# Editing a nanobody against a PTS EIIB domain

The target is a PTS EIIB type-1 domain-containing protein from Mycoplasmatota, and the sequence used may be just one domain of it. The binding site spans strands, flanking helices and the end of the chain, mixing hydrophobic side chains, charged groups and exposed backbone.

Target sequence: MGKFKLILGYIFTFGILYIVLRRRLKKHVASKNKQLTVSTKIPFIIGDLLAALGTKENIINYNSTITTLKVEVKSKSAVNIDHLKKLGTKGVMWGNNQSLILVIGDFAPTVVKELDAVLT

Starting nanobody (VHH): QVQLVESGGGLVQPGGSLRLSCAASGFTIAEYNVNWYRQVPGQGLEWVTSIFKSGHKLYADSVKGRFTVSRDNPKSTVSLQMNSLKPEDTGVYYCMARGRDSYSDDHWGQGTQVTVSS

Backbone model:
Amino acid sequence: MGKFKLILGYIFTFGILYIVLRRRLKKHVASKNKQLTVSTKIPFIIGDLLAALGTKENIINYNSTITTLKVEVKSKSAVNIDHLKKLGTKGVMWGNNQSLILVIGDFAPTVVKELDAVLT
Amino acid sequence: QVQLVESGGGLVQPGGSLRLSCAASGFTIAEYNVNWYRQVPGQGLEWVTSIFKSGHKLYADSVKGRFTVSRDNPKSTVSLQMNSLKPEDTGVYYCMARGRDSYSDDHWGQGTQVTVSS
């Protein structure tokens, strides 16, 4: 079992090992930045974000990086992209599995905390 | 090391009930939002229900009123009570604990088969 995993890592060393190391470096840097530089002030009202996402009934899960918010939604058509842009998002794109990716800034982890608090 | 395991699937007649369980080991389920998905033969994954760390619950329209999701944080489990089962509920059911940031992998179970057939 261990030899097989090591062989796969070795075979894909240029690609997979680089990606793993890059992800670990990003995670370490993001964790440090989250502790030191993450903004506690959101430049919009969380209720406006919920409305743009199709209310709390449309948000079926979420998480973030230091600067991006990822939201899985029930219905893509309930999401108001223009409203999200007006909130000051720097980028909006659809990913896999009904996931919306928002580039919003270094307050993204704080938005996750607010979502944890309001999605009761 | 880190693992989610579904259980409780099986063969049941229409109108019957099953209770699925999703047990976490190697991590604390209490910190996670958890989704249930199902894969119906010939179709992609379909979202079934979510239960958030706060206890907030959402259901797909097709299961609302028949399914109840719950969590037991001390036991590190999430359960899906499925009542009034229909043949269209047949599929492989997966639980997923959403990673709290995008660098953390989502934790997926291996799936449990539910078959509703007379």

Residues are numbered sequentially along each chain, not by an antibody scheme. All structures here are computed, so every effect on binding is a prediction rather than a measurement.

At the start, the binder's CDR1 hydrogen-bonds to target N61 and Y62. CDR2 lies against target I60, Y62, L119 and T120, while CDR3 reaches target N63, S64, E72 and D116. Each round edits the current lead, initially this starting design, and edits carry forward only when the variant takes its place.

## Round 1: R98P and S104Y

Together, R98P and S104Y are predicted to weaken binding greatly. In the current lead, CDR3 residue R98 rests against target N61 and N63 and forms a salt bridge with target E72, while binder S104 has no lasting contact. The variant cannot be placed reliably. Proline removes the charge and constrains the loop, a plausible cause, although the tyrosine may contribute.

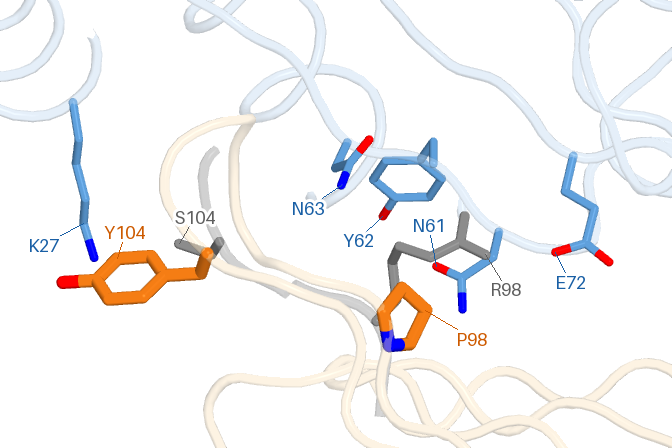
R98P and S104Y overlaid on the earlier pose near target N61, N63 and E72, with old side chains gray, new ones orange and target residues blue. Throughout, dashed lines are the polar contacts of just the one model drawn; the description keeps to bonds found in a majority of the models.

## Round 2: F52L and D105L

The variant carrying F52L and D105L is a far poorer predicted binder. The CDR2 ring of F52 sits against target I60, Y62 and L119, whereas D105 in CDR3 only grazes target R23. No dependable binding mode emerges. Leucine may cover this hydrophobic patch less well, but the edits are not separated.

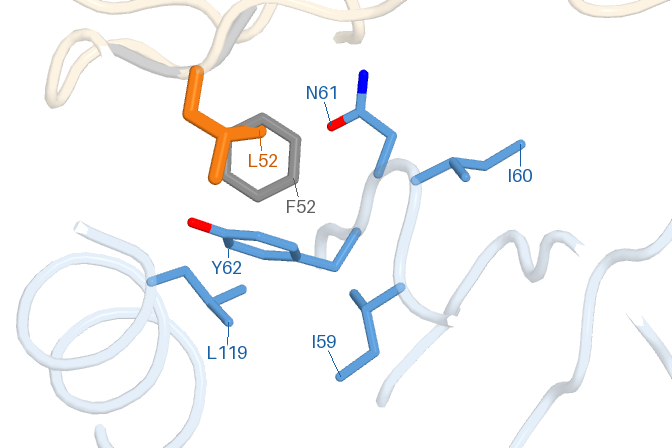
F52L overlaid on the earlier pose, among target I60, Y62 and L119.

## Round 3: S54G and S102E

With S54G and S102E, the modelled interface improves, and this variant becomes the current lead. In CDR2, S54 hydrogen-bonds to the backbone of target L119 and touches T120; glycine only brushes that region. In CDR3, E102 lies against target T65, replacing serine's backbone hydrogen bond with target S64.

Elsewhere, binder N33 gains target Y62, binder F52 gains target I59, and binder H56 trades a hydrogen bond to the target's T120 backbone for one to its K56 backbone. Glycine's flexibility may help CDR2 settle, but neither edit can be credited alone.

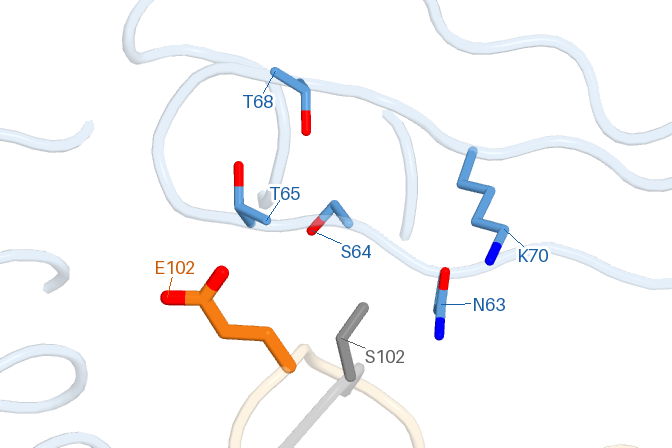
S102E beside target S64, T65 and K70.

## Round 4: R100K

R100K is predicted to diminish binding sharply. At this CDR3 position, lysine keeps both arginine's salt bridge with target D116 and its backbone hydrogen bond with target S64, so the local contacts do not explain the result. Binder N33, F52 and H56 lose the contacts they gained in round 3, suggesting that arginine's broad guanidinium group helps seat the whole binder.

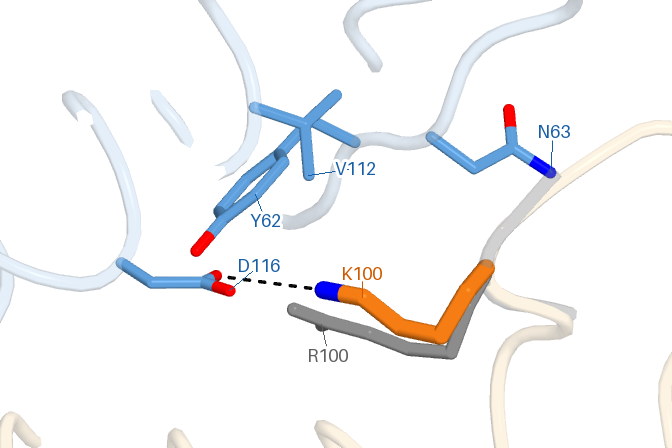
R100K near target Y62, V112 and D116, with the old binder overlaid on the new pose.

## Round 5: H56A

The modelled interface deteriorates markedly with H56A. In CDR2, histidine touches target K56, L119 and T120 and hydrogen-bonds to the backbones of K56 and L119. Alanine still touches L119 and T120 but loses the rest. A methyl group is probably too small to span this part of the site.

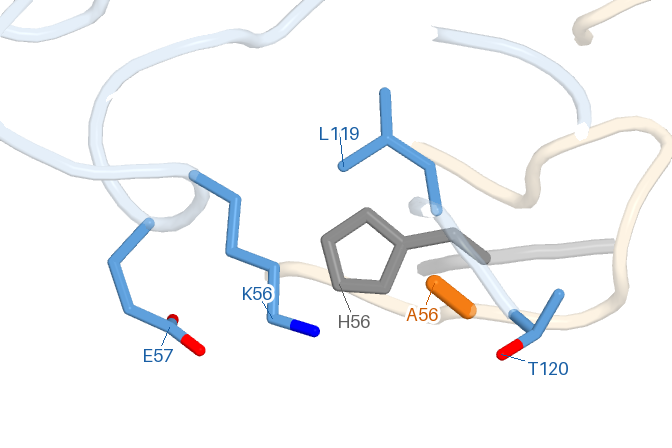
H56A among target K56, E57, L119 and T120.

## Round 6: R100H

R100H is predicted to destabilize the complex severely. Histidine keeps the backbone bond to target S64 and touches target V112, but the salt bridge with target D116 disappears. Binder N33 also loses target N61 and Y62. Since lysine fares badly too, the position seems to need arginine's shape as well as its charge.

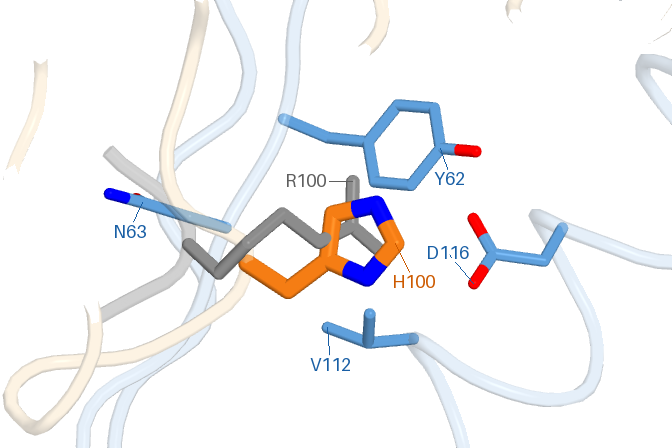
R100H near target Y62, V112 and D116.

## Round 7: N33K and Y103W

Combining N33K with Y103W gives a poorer predicted binder. In CDR1, lysine exchanges asparagine's hydrogen bond to target N61 for one to the target Y62 backbone, while touching both residues. In CDR3, Y103 lies against target R23, K27 and A30, but tryptophan merely skims target K26. Either larger side chain may fit less well.

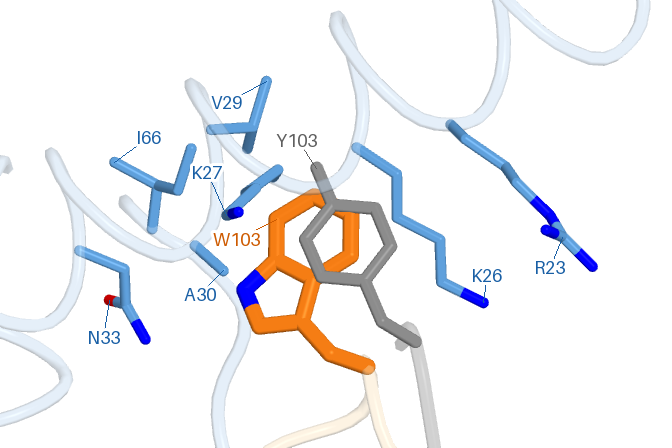
Y103W near target R23, K26, K27 and A30.

## Round 8: N35T and G54L

N35T and G54L are jointly predicted to weaken binding. Threonine preserves the CDR1 hydrogen bond to target N61, and leucine adds contact with target A117 and T120. However, binder N33 loses target N61 and Y62. The new packing may come at the expense of CDR1's fit, though either edit could be responsible.

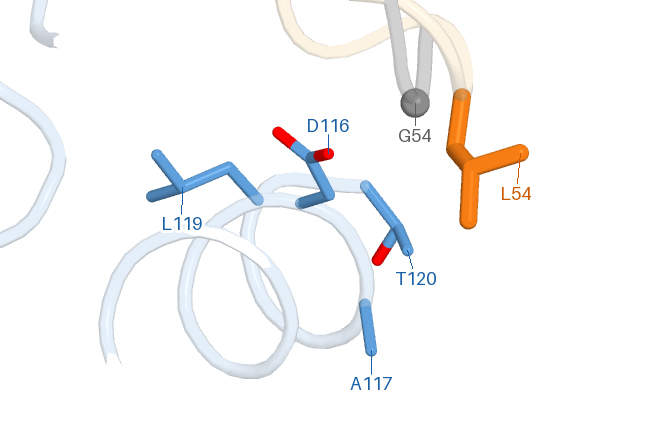
G54L beside target D116, A117, L119 and T120.

## Round 9: F52Y and Y103R

With F52Y and Y103R, the modelled interface deteriorates greatly. Binder Y52 hydrogen-bonds to the target I59 backbone and stays against target I60, Y62 and L119, but no longer nestles against I59 and N61. Binder R103 makes no persistent contact, giving up tyrosine's hold on target R23, K27 and A30. This pair alone cannot show which change matters.

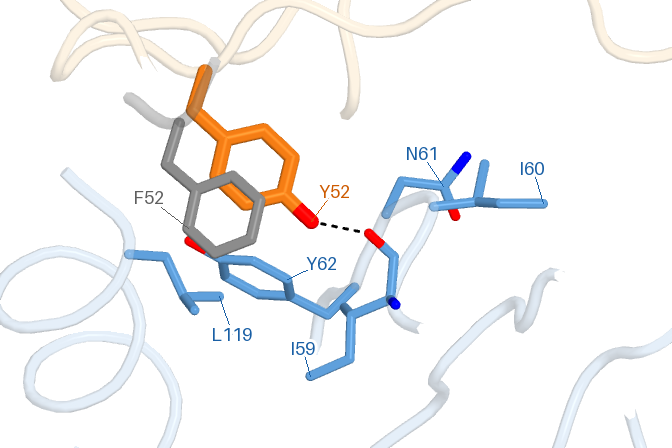
F52Y among target I59, I60, N61, Y62 and L119.

## Round 10: Y103R

On its own, Y103R is predicted to diminish binding heavily. Arginine again finds no stable partner where tyrosine meets target R23, K27 and A30, perhaps because that positive surface repels it. This edit could account for the previous round's outcome without F52Y.

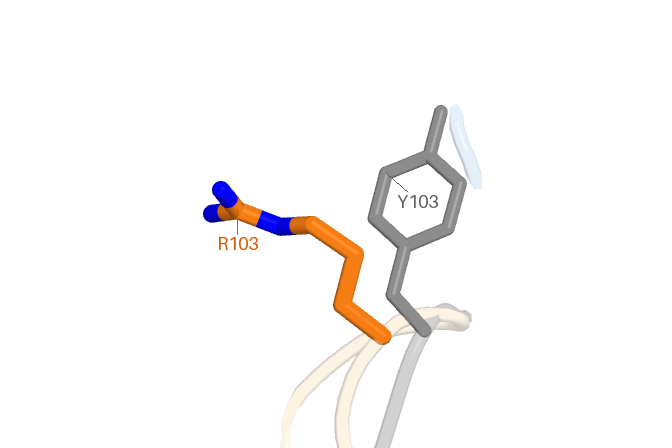
Y103R, with the old binder overlaid on the new pose and no target residue close enough to draw.

## Round 11: F52Y and D105Q

F52Y paired with D105Q yields a much poorer predicted binder. Binder position 105 makes no sustained contact as either residue. Tyrosine again bonds to the target I59 backbone, and now loses its packing against target I60 too. Target N61 switches hydrogen-bond partners from binder N33 and N35 to binder Y37 and R98. The added hydroxyl may disturb a snug fit, but F52Y is not tested alone.

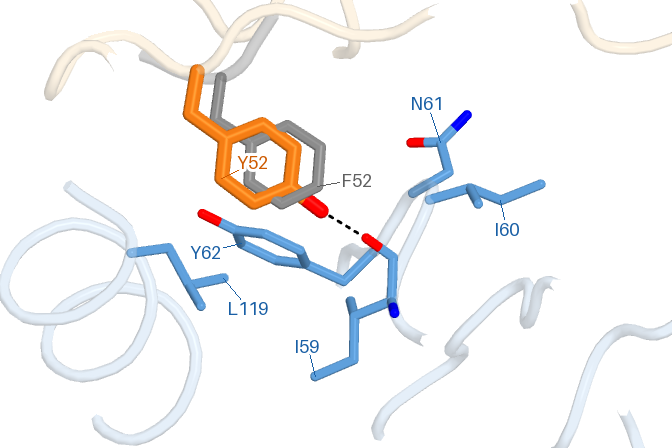
F52Y beside target I59, I60, Y62 and L119.

## Round 12: G54S and D105I

G54S and D105I are predicted to destabilize the complex substantially. The restored serine touches target T120, while isoleucine, like the aspartate it replaces, stays off the target. The binder shifts, its N33 losing target N61 and Y62 and its F52 losing target I59. This fits a preference for glycine at binder position 54, although D105I could act indirectly through the CDR3 loop.

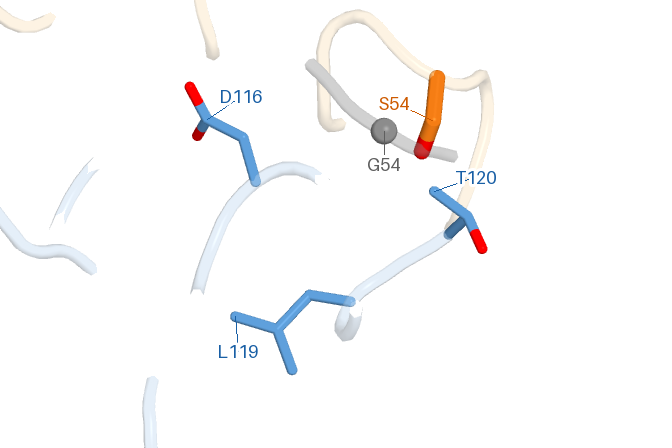
G54S near target D116, L119 and T120.

## Round 13: N35H and E102Y

N35H and E102Y leave predicted binding essentially unchanged, so the current lead stays. Histidine swaps the hydrogen bond to target N61 for one to the target I60 backbone, while resting against N61. Tyrosine extends the contact at target T65 to I66. Binder Y37 and R98 gain hydrogen bonds to target N61 as binder N33 loses its own, so gains and losses may cancel.

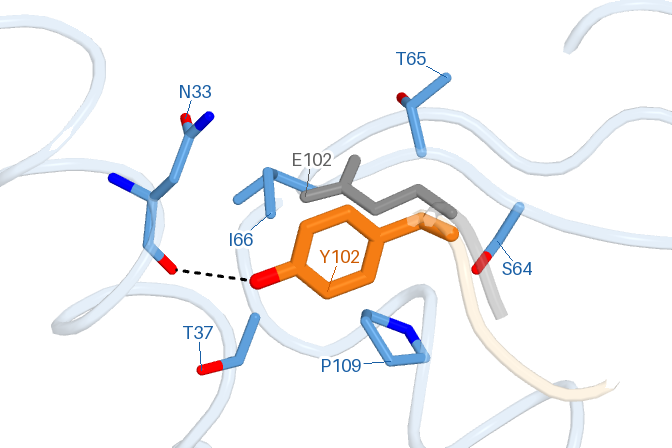
E102Y near target S64, T65 and I66, with the old binder overlaid on the new pose.

## Round 14: H56W

H56W is predicted to strengthen binding, and the variant becomes the current lead. Tryptophan preserves histidine's hydrogen bonds to the backbones of target K56 and L119, along with its packing against K56, L119 and T120, and also reaches target E57. The larger ring probably fills the space more completely while still offering an NH donor, consistent with the predicted cost of alanine here.

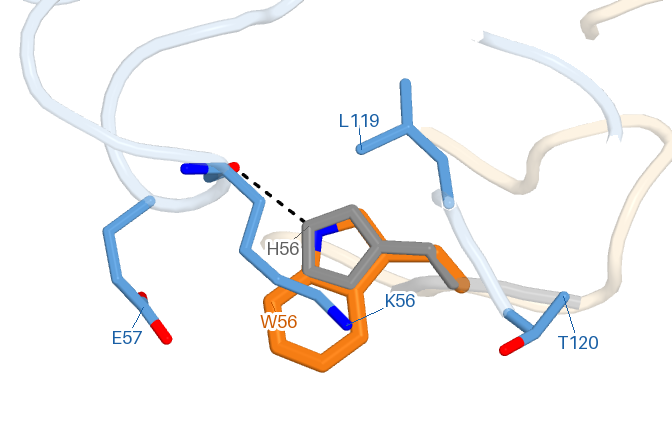
H56W among target K56, E57, L119 and T120.

## Round 15: R98Y and G99R

The modelled interface deteriorates drastically with R98Y and G99R. In the current lead, binder R98 pairs with target E72 and the backbone of binder G99 hydrogen-bonds to target N63. The variant has no trustworthy placement. Moving the positive charge along by a residue may break the salt bridge, crowd the loop, or both.

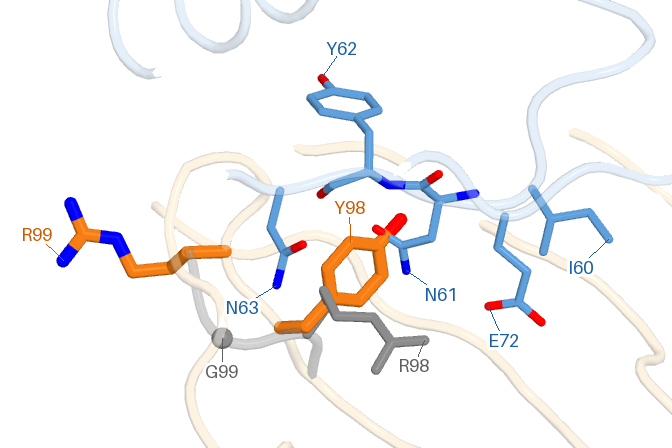
R98Y and G99R overlaid on the earlier pose, near target N61, N63 and E72.

## Round 16: S50Y and G55Y

Introducing S50Y and G55Y into CDR2 is predicted to weaken binding severely. Binder S50 hydrogen-bonds to the target I60 backbone, and binder G55 lightly touches target L119 and T120. How the variant would dock is uncertain. There may be too little room for an aromatic ring at either or both positions.

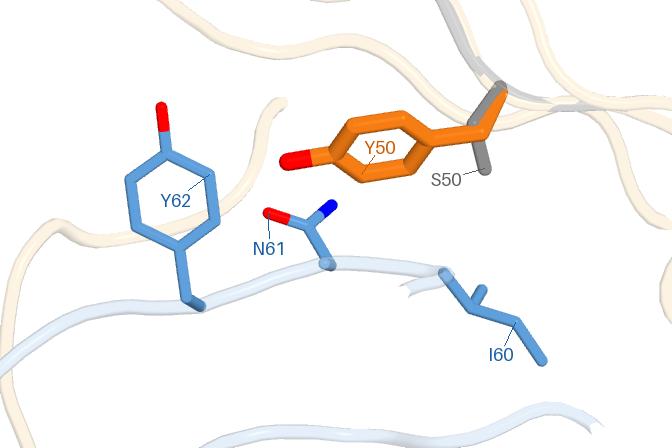
S50Y overlaid on the earlier pose, beside target I60, N61 and Y62.

## Round 17: K53N and R100N

K53N with R100N makes a far poorer predicted binder. Binder K53 and R100 both form salt bridges with target D116, and short, neutral asparagine can replace neither. The variant settles into no convincing pose, plausibly because this acidic residue loses its positive partners.

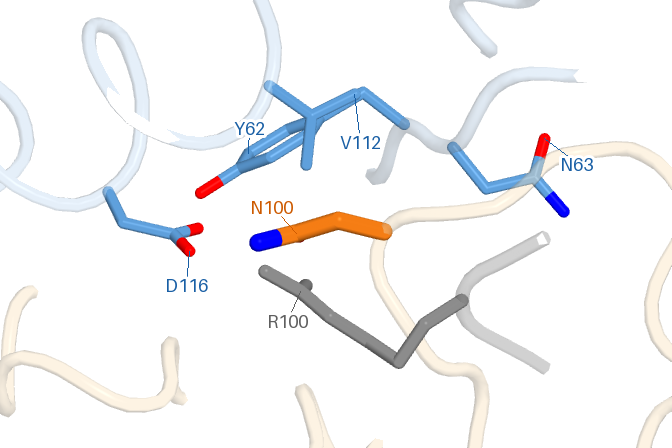
R100N overlaid on the earlier pose, near target V112 and D116.

## Round 18: W56R and E102D

W56R and E102D together are predicted to destabilize the complex greatly. Binder W56 spans target K56, E57, L119 and T120, while binder E102 lies against target T65 and I66. The variant's position cannot be established. Arginine replaces a rigid ring with a flexible charge beside target K56, and aspartate has less reach than glutamate; either could matter.

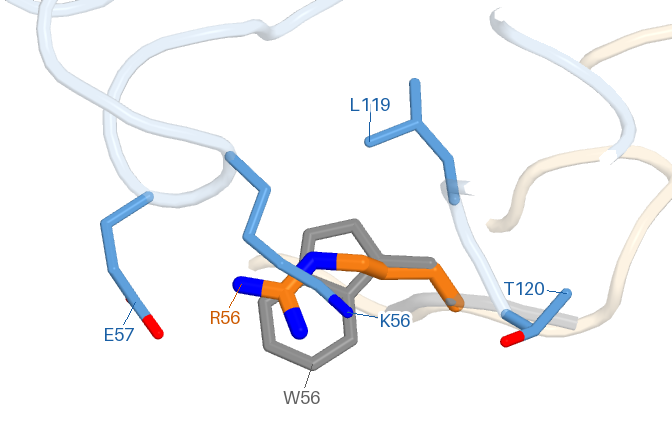
W56R overlaid on the earlier pose, among target K56, E57, L119 and T120.

## Round 19: K53R and L58N

The CDR2 edits K53R and L58N are predicted to boost binding, and this variant becomes the current lead. Arginine keeps lysine's packing and salt bridge with target D116. Where leucine simply leans on target E57, binder N58 hydrogen-bonds to the backbones of target E57 and I59.

CDR3 also adjusts: its E102 gains contact with target N63 and a backbone bond with S64, while its G99 loses the bond to target N63. Matching a polar amide to exposed backbone is a plausible benefit, but the edits are not separated.

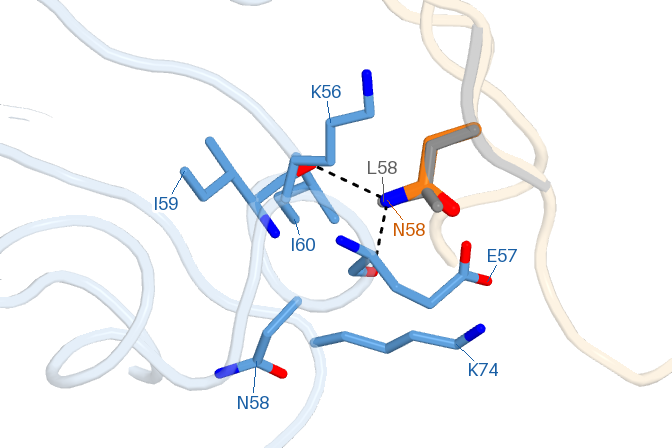
L58N beside target E57, I59 and I60, with the old binder overlaid on the new pose.

## The resulting design

The round 19 variant is the best overall, carrying K53R, S54G, H56W, L58N and S102E. It is a far better predicted binder than the start, and its interface is modelled with confidence.

Final sequence: QVQLVESGGGLVQPGGSLRLSCAASGFTIAEYNVNWYRQVPGQGLEWVTSIFRGGWKNYADSVKGRFTVSRDNPKSTVSLQMNSLKPEDTGVYYCMARGRDEYSDDHWGQGTQVTVSS

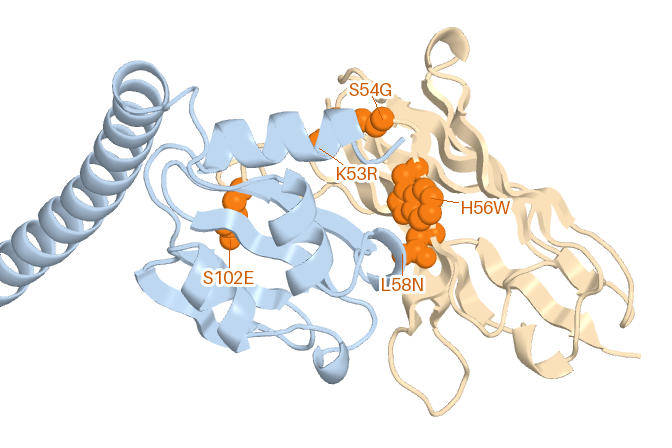
The final complex, with the target pale blue, the binder pale orange and side chains that differ from the start as orange spheres.

## What this target wants from a binder

The predictions favor aromatic rings in CDR2: F52 against target I59, I60, Y62 and L119, and W56 spanning target K56 to T120. Around them, they favor small residues at binder positions 50, 54 and 55 and asparagine at 58, with S50 and N58 bonding to target backbone. Evidence for these positions, except 56, comes from paired edits.

The favored design also matches the target's charges, with binder R98 facing target E72, binder R53 and R100 facing target D116, and binder E102 facing target K70. Binder N33 and N35 hydrogen-bond to target N61, while framework W47 covers target I60 and K74.

The clearest changes to avoid, each predicted to be costly alone, are lysine or histidine at binder position 100, alanine at 56 and arginine at 103. Paired edits also argue for caution in replacing binder F52, R98 or D105. Even a substitution that preserves charge and local contacts can weaken predicted binding, so the fit of the whole interface needs checking after every edit.